# Substitutions in a minibinder against RecX

The target is the regulatory protein RecX from Actinomycetes, possibly a single domain of it: MRARSRAELAQAMAKKAVPGAIIEAVLDRFEEAGLVDDAQFAGLWVEGQQRRMKSTRALKQELRLKGVDAEVVDEALAETADDADYQAASALARKKVRTMSALEPHVRYRRLAGALARRGFAPGLCHRVVSEVTEGVDDEGDRERP

The starting design is a 68-residue minibinder: SNEALRARVQRLKDDLFSEIAAFVRRIERAAAANGGKDIEQIRRNARDLFRFLDRQIAEQVAIKSQIP

Computed backbone of the complex, before any changes:
């Protein structure tokens, strides 16, 4: 990813000991010319990072840490597909399960669920996706589900 | 589009570099009033800033040219 937020550009200039008044003047001019745009940055970040199988919750935290205003972050995430988290979680679980064939089923389940949880996916989604990927944990009908 | 973007970038450079040069001149005058010891360092820092800004502008233009 090559786009940068306004705050990231400010930090890069501050690292070079650029005075704050100069930093603000530069960034105001960049915005006027369309060369920095946090809404566009957020959209590009979301698009690029979803290929890395991250949850929308994790993407929100990353964008906030990059200095993007909360309203801009929420708007960028509102543009994602309704099933974006399901698709990302499913892709991650299918990738990871390939290395877990020797594990006991309950260990594999726990490790997959943990991996998804560390990426910020909601617990219910984690359970659903891991069950689907580990073949038939949920295929026995609904008698076993709480 | 590409010509419109290049025109905006050229106006940005003209306006921004002129504004920064005026700011650097004010700092040079303040340094001169205080003994003049730091004037050459101020000038080096200004040249480094202009080079950095040229690189950043070029990078942002390249990113923007890839977006409709």

The site lies in the N-terminal part of the target. Its helices present a hydrophobic surface of Leu9, Met13, Ile22, Val26 and Phe30, flanked by Lys16 and Arg29, and its loops add Met1, Val18 and Leu35. The binder lays two helices across this surface.

All structures and binding changes here are computed by a model, and none is measured. Each mutant is built from and compared with the parent sequence, meaning the best design up to that point.

## The edges of the site

The modeled complex suggests that F23R tightens binding relative to the starting design. Binder position 23, on the first helix, packs against target Ile22 with either side chain. Arginine may suit this edge because its aliphatic stem covers the isoleucine while its charge can reach water. Elsewhere, binder Leu12, Leu16 and Leu49 gain packing on target Leu35, Phe30 and Met13, respectively. F23R enters the parent sequence.

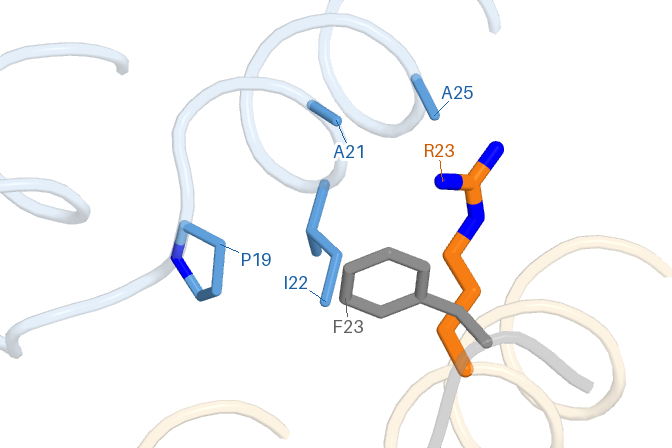
F23R near target Pro19, Ala21, Ile22 and Ala25, with the old side chain gray, the new one orange and target residues blue. Throughout, dashed lines are the polar contacts of just the one model drawn; the text follows the consensus of the predictions, so the two can differ.

The E19D/L49Y/E59D mutant is predicted to be a weaker binder than the parent. The shorter binder acids keep their partners, Asp19 forming a salt bridge with target Arg29 and Asp59 packing on target Met1. On the second helix, binder Tyr49 gives up the leucine's contact with target Met13, lies along target Ala17, Val18 and Pro19, and hydrogen-bonds to the Ala17 backbone. Binder Leu16 and Leu53 both lose target Phe30, which may outweigh the new bond.

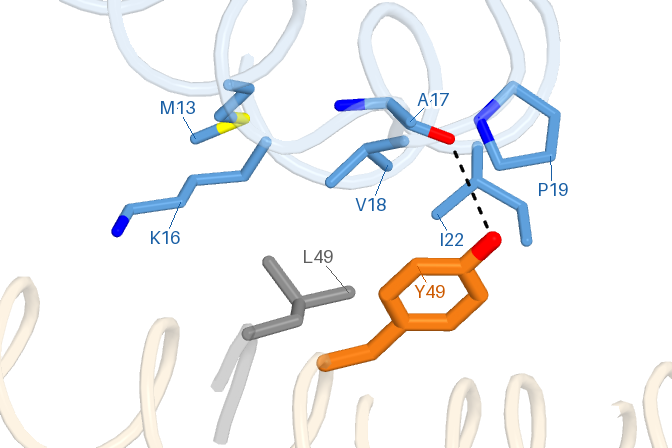
L49Y beside target Met13, Lys16, Ala17, Val18 and Pro19.

Together, E59N, V61Y and I67T weaken predicted binding. Binder Asn59 keeps target Met1 and adds a hydrogen bond to the backbone of target Arg2, while binder position 61 only grazes target Leu35 as either valine or tyrosine. In the binder's tail, the smaller Thr67 loses most of the isoleucine's packing on target Gln40. Binder Arg8 also loses its hydrogen bond to the backbone of target Ala33, and either loss could contribute.

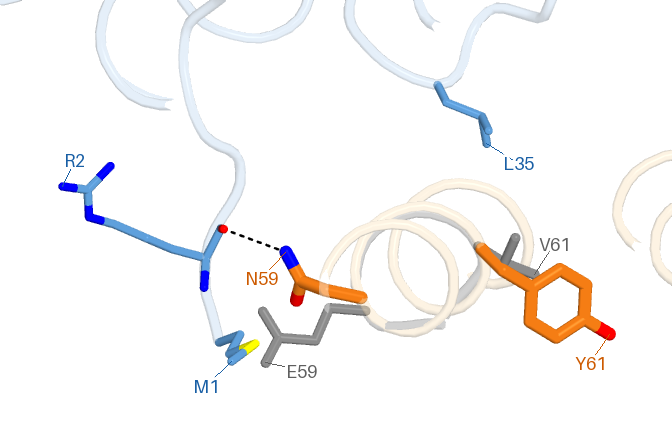
E59N and V61Y with target Met1, Arg2 and Leu35.

## The surface around Val26

Modeling suggests that L53E with I57M loosens binding greatly. In the parent, binder Leu53 covers target Val26 and Phe30, and binder Ile57 covers target Phe30 and Leu35. The mutant cannot be placed reliably on the target. Burying a carboxylate against hydrophobic side chains is a likely cost, although the methionine's share is unknown.

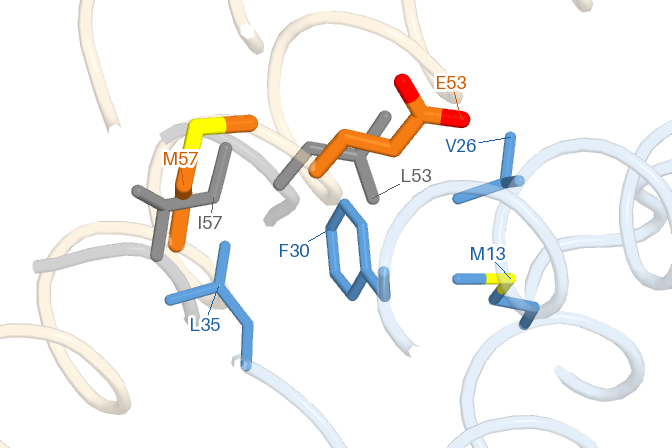
L53E and I57M with target Met13, Val26, Phe30 and Leu35.

The R23E/L53F mutant is expected to be much the weaker binder. Binder Glu23 has no lasting target contact, whereas the arginine packs on target Ile22. Binder Phe53 reaches target Met13, Val18, Ile22 and Val26 but leaves Phe30, and the packing gained with F23R at binder positions 12, 16 and 49 disappears. The ring may be too bulky for the center, but its effect cannot be separated from the charge reversal.

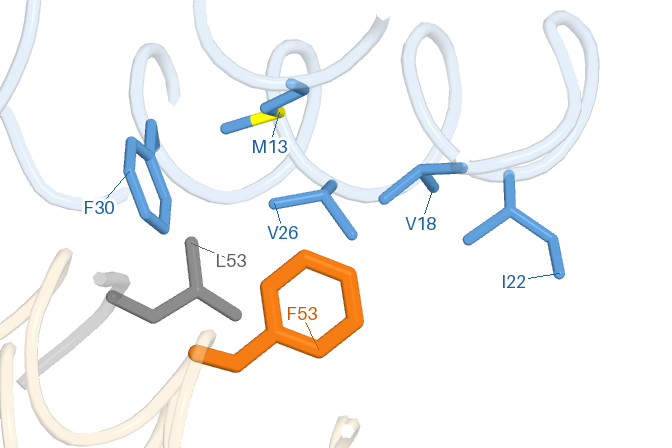
L53F among target Met13, Val18, Ile22, Val26 and Phe30.

I20W with N45M sharply weakens computed binding. In the parent, binder Ile20 on the first helix rests against target Val26, and binder Asn45 on the second only brushes target Lys16 and Ala17. No dependable complex emerges for the mutant, so crowding by the tryptophan and loss of the asparagine both remain possible causes.

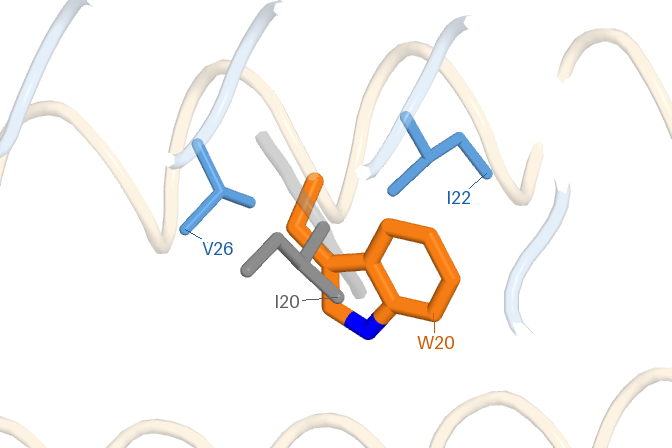
I20W beside target Ile22 and Val26.

The model indicates that L53K with E59K loosens binding greatly. The lysines replace a leucine on target Val26 and Phe30 and a glutamate on target Met1, and the binder's position becomes uncertain. Charges of both signs at binder position 53 now accompany large losses, which suggests a need for a nonpolar residue, though neither is tested alone.

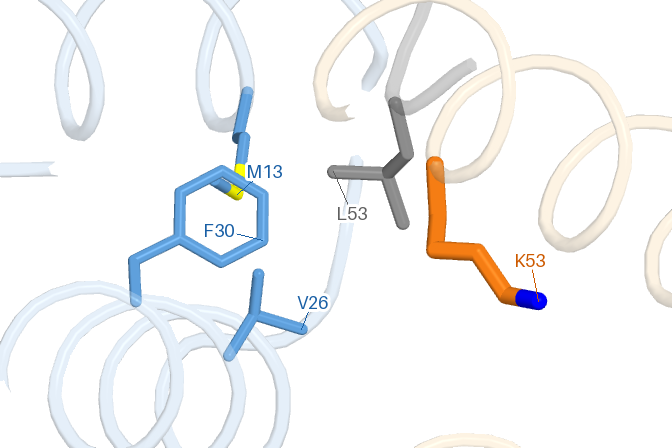
L53K with target Met13, Val26 and Phe30.

## The Met13 and Arg29 flanks

The F52W/I67L mutant is predicted to be the stronger binder. On the second helix, binder Trp52 keeps the phenylalanine's contacts with target Ala12, Met13 and Lys16 and extends to Leu9. Binder Leu67 keeps target Gln40 and adds Leu44. Both widen the packing, so either could account for the gain, and both join the parent sequence.

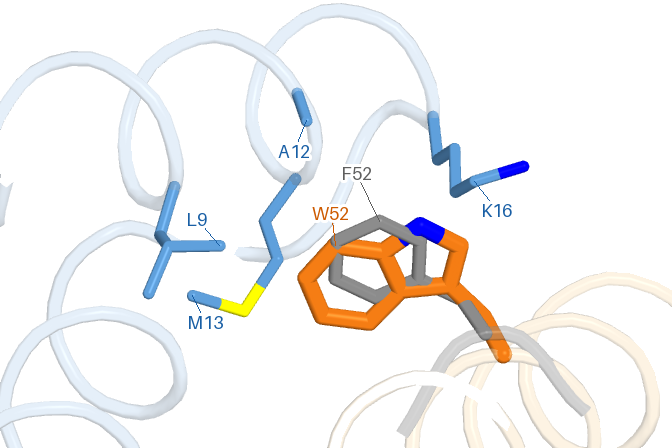
F52W against target Leu9, Ala12, Met13 and Lys16.

L12R with K64L has essentially no effect on predicted binding. Binder Leu12 packs on target Arg29, Phe30, Ala33 and Leu35, whereas Arg12 lies against Glu32 and Ala33. Binder Leu64 gives up the lysine's hydrogen bonds to target Gln40 and the Gly34 backbone, and a salt bridge from binder Asp15 to target Arg29 is lost. The contacts do not explain why these losses are tolerated, and the parent is retained.

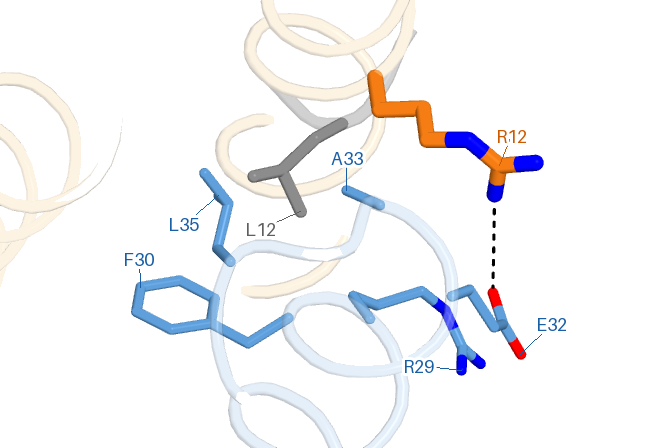
L12R near target Arg29, Phe30, Glu32, Ala33 and Leu35.

The calculation suggests that R8Y, E19L and I20T together loosen binding greatly. In the parent, these first-helix residues supply, in order, a hydrogen bond to the backbone of target Ala33, a salt bridge to target Arg29, and packing on target Ile22 and Val26. Leucine cannot form the salt bridge, and threonine offers less nonpolar surface. The mutant has no well-defined binding position, and the cost cannot be assigned to one substitution.

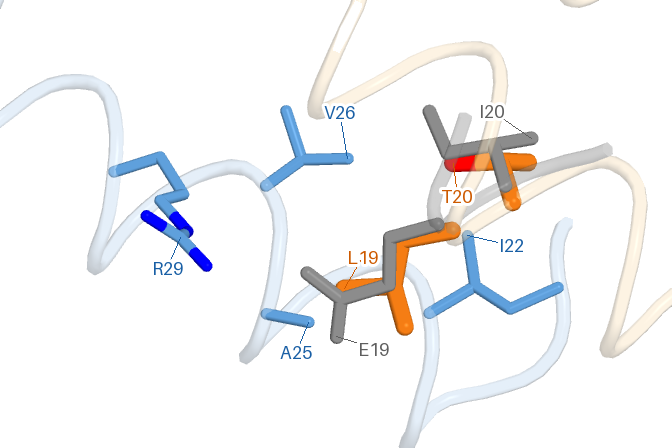
E19L and I20T with target Ile22, Ala25, Val26 and Arg29.

## The rim near Ala17, Pro19 and Leu35

The N45D mutant is expected to be a far weaker binder. Binder Asn45 only grazes target Ala17, yet this change alone leaves the model unable to settle on a complex. The contacts offer no explanation. The result does raise the possibility that N45M contributes to the earlier I20W/N45M loss.

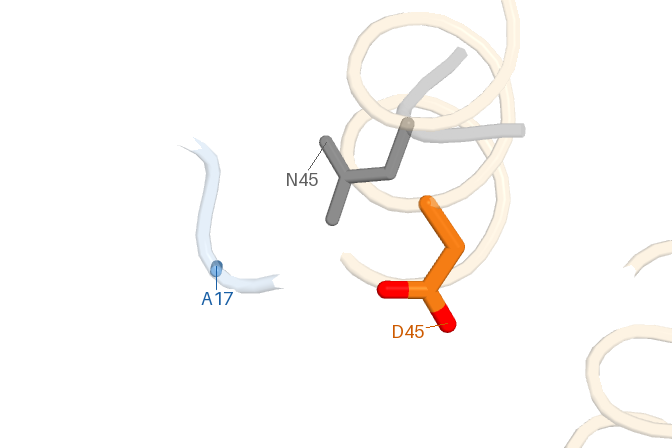
N45D near target Ala17, with the mutant laid onto the parent's pose.

E19D with Q60I weakens modeled binding. The binder adopts a different pose, in which its Asp19 no longer holds the salt bridge to target Arg29. Binder Ile60 packs on target Leu35, as the glutamine does. Because aspartate keeps the bridge in the earlier E19D mutant, its shorter reach is at most part of the explanation.

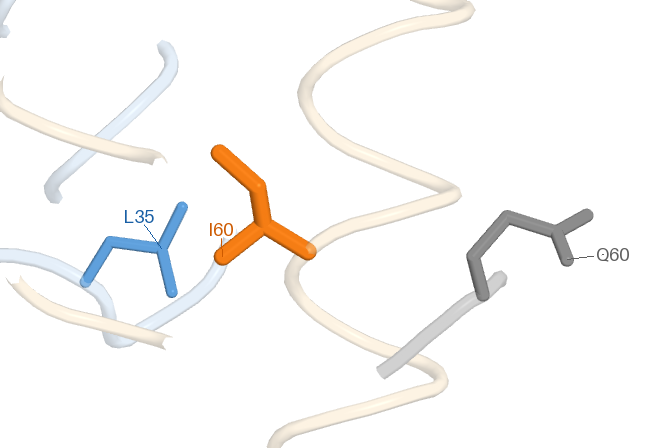
Q60I beside target Leu35, with the parent binder laid onto the new pose.

The modeled complex suggests that I27L leaves binding about the same. Either side chain at this first-helix position makes only glancing contact with target Pro19 and Ile22, so exchanging isomers probably alters little. The parent keeps its isoleucine.

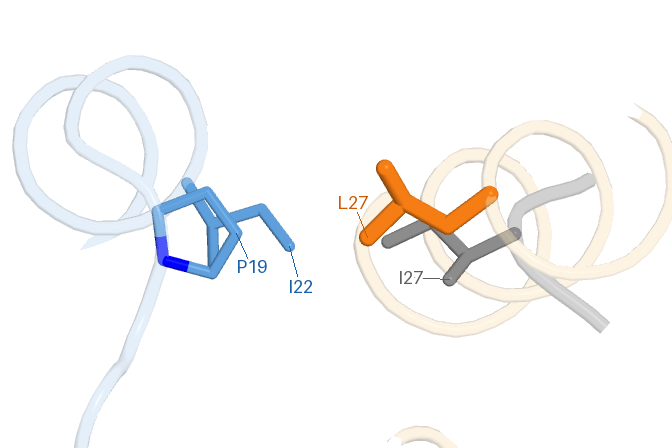
I27L near target Pro19 and Ile22.

## The patch around Phe30

The L5E/L53I mutant is predicted to be neither appreciably stronger nor weaker. Binder Glu5 loses the leucine's marginal contact with target Ala33 and Leu35. Binder Ile53 preserves packing on target Val26 and Phe30, although binder Leu12 loses Phe30. Position 53 thus appears to accept another aliphatic residue of the same size. The parent is unchanged.

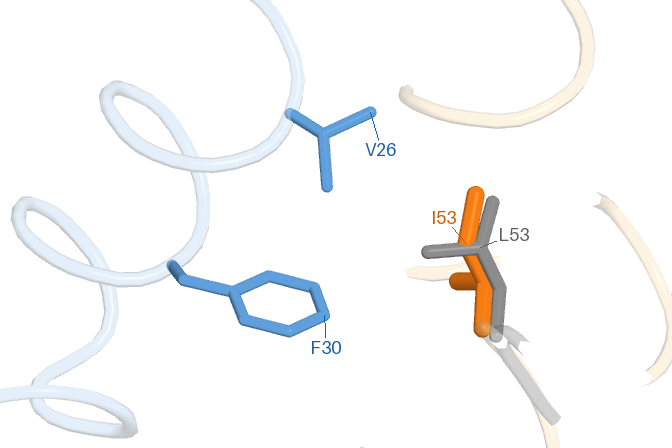
L53I against target Val26 and Phe30.

L5F, L12M and Q56E together improve predicted binding. Binder Phe5 remains peripheral, skimming target Ala33, Gly34 and Leu35. Binder Met12 keeps target Arg29, Phe30 and Ala33 but loses Leu35, and binder position 56 moves from target Phe30 to Leu9, possibly keeping its new charge off the aromatic ring. Binder Gln60 gains a hydrogen bond to the backbone of target Arg2, while binder Asp15 loses its salt bridge and binder Lys64 some of its contacts. This mixed exchange singles out no cause, and all three substitutions are carried forward.

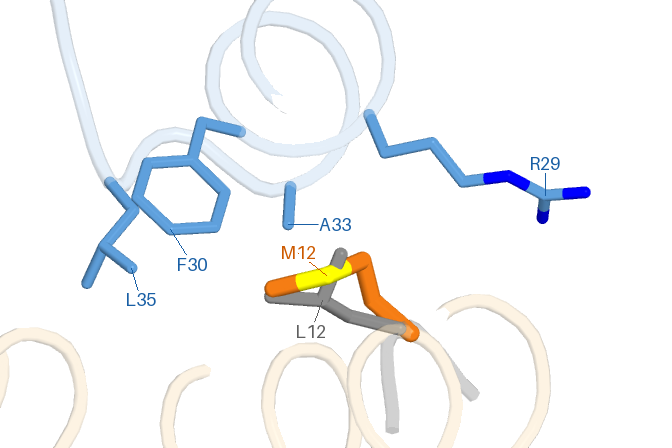
L12M with target Arg29, Phe30, Ala33 and Leu35.

The model indicates that W52D with Q60I loosens binding. Binder Asp52 forms a salt bridge with target Lys16 but surrenders the tryptophan's broad packing. Binder Ile60 adds contact with target Phe30 but cannot make the glutamine's hydrogen bond to target Arg2. Binder Leu49 and Leu53 also lose target Met13 and Phe30, respectively. The new ion pair probably does not repay these losses.

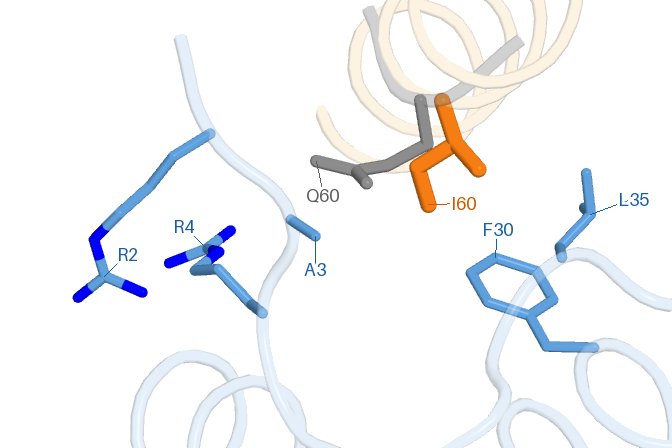
Q60I among target Arg2, Ala3, Arg4, Phe30 and Leu35.

The I20W/L53F/L67N mutant is computed to be the weaker binder. Binder Trp20 packs on target Ile22, so tryptophan here does not always prevent a defined complex. Binder Phe53 keeps target Val26 and Phe30 and adds Met13, while binder Asn67 stays on target Leu44 and hydrogen-bonds through its backbone to target Gln40. However, binder Leu16 loses target Arg29 and Phe30, and binder Arg8 loses packing on target Ala33. The two larger rings may push the first helix out of place.

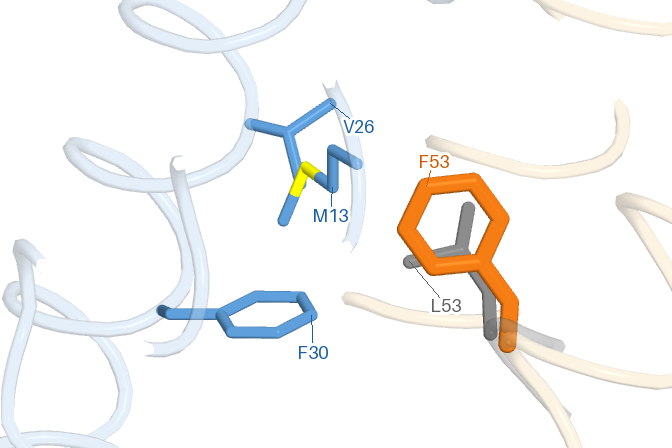
L53F against target Met13, Val26 and Phe30.

## The complete interface

The best design carries L5F, L12M, F23R, F52W, Q56E and I67L. Its modeled interface is confident, and it is predicted to bind far better than the starting design.

Its sequence is: SNEAFRARVQRMKDDLFSEIAARVRRIERAAAANGGKDIEQIRRNARDLFRWLDREIAEQVAIKSQLP

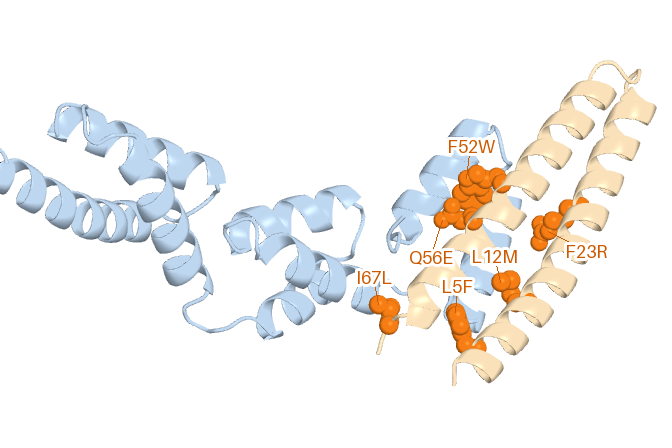
The final complex, with the target pale blue, the binder pale orange and side chains that differ from the start as orange spheres.

The predictions favor medium-sized nonpolar side chains over target Val26, Phe30 and Leu35, supplied by binder Met12, Leu16, Leu53 (or isoleucine) and Ile57. Beside this core, they favor Leu49 on target Met13 and Val18, a broad aromatic at binder position 52 across target Leu9, Ala12, Met13 and Lys16, and leucine at position 67 on target Gln40 and Leu44.

At the rim, binder Arg23 on target Ile22 is the only gain traced to a single substitution. The favored design also pairs binder Glu19 with target Arg29 and uses binder Arg8 and Gln60 for hydrogen bonds to the target backbone.

The predictions disfavor aspartate at binder position 45. On evidence from combined substitutions only, they also disfavor a charge or phenylalanine at 53, tryptophan or threonine at 20, aspartate or leucine at 19, isoleucine at 60, and trading the aromatic at 52 for a salt bridge.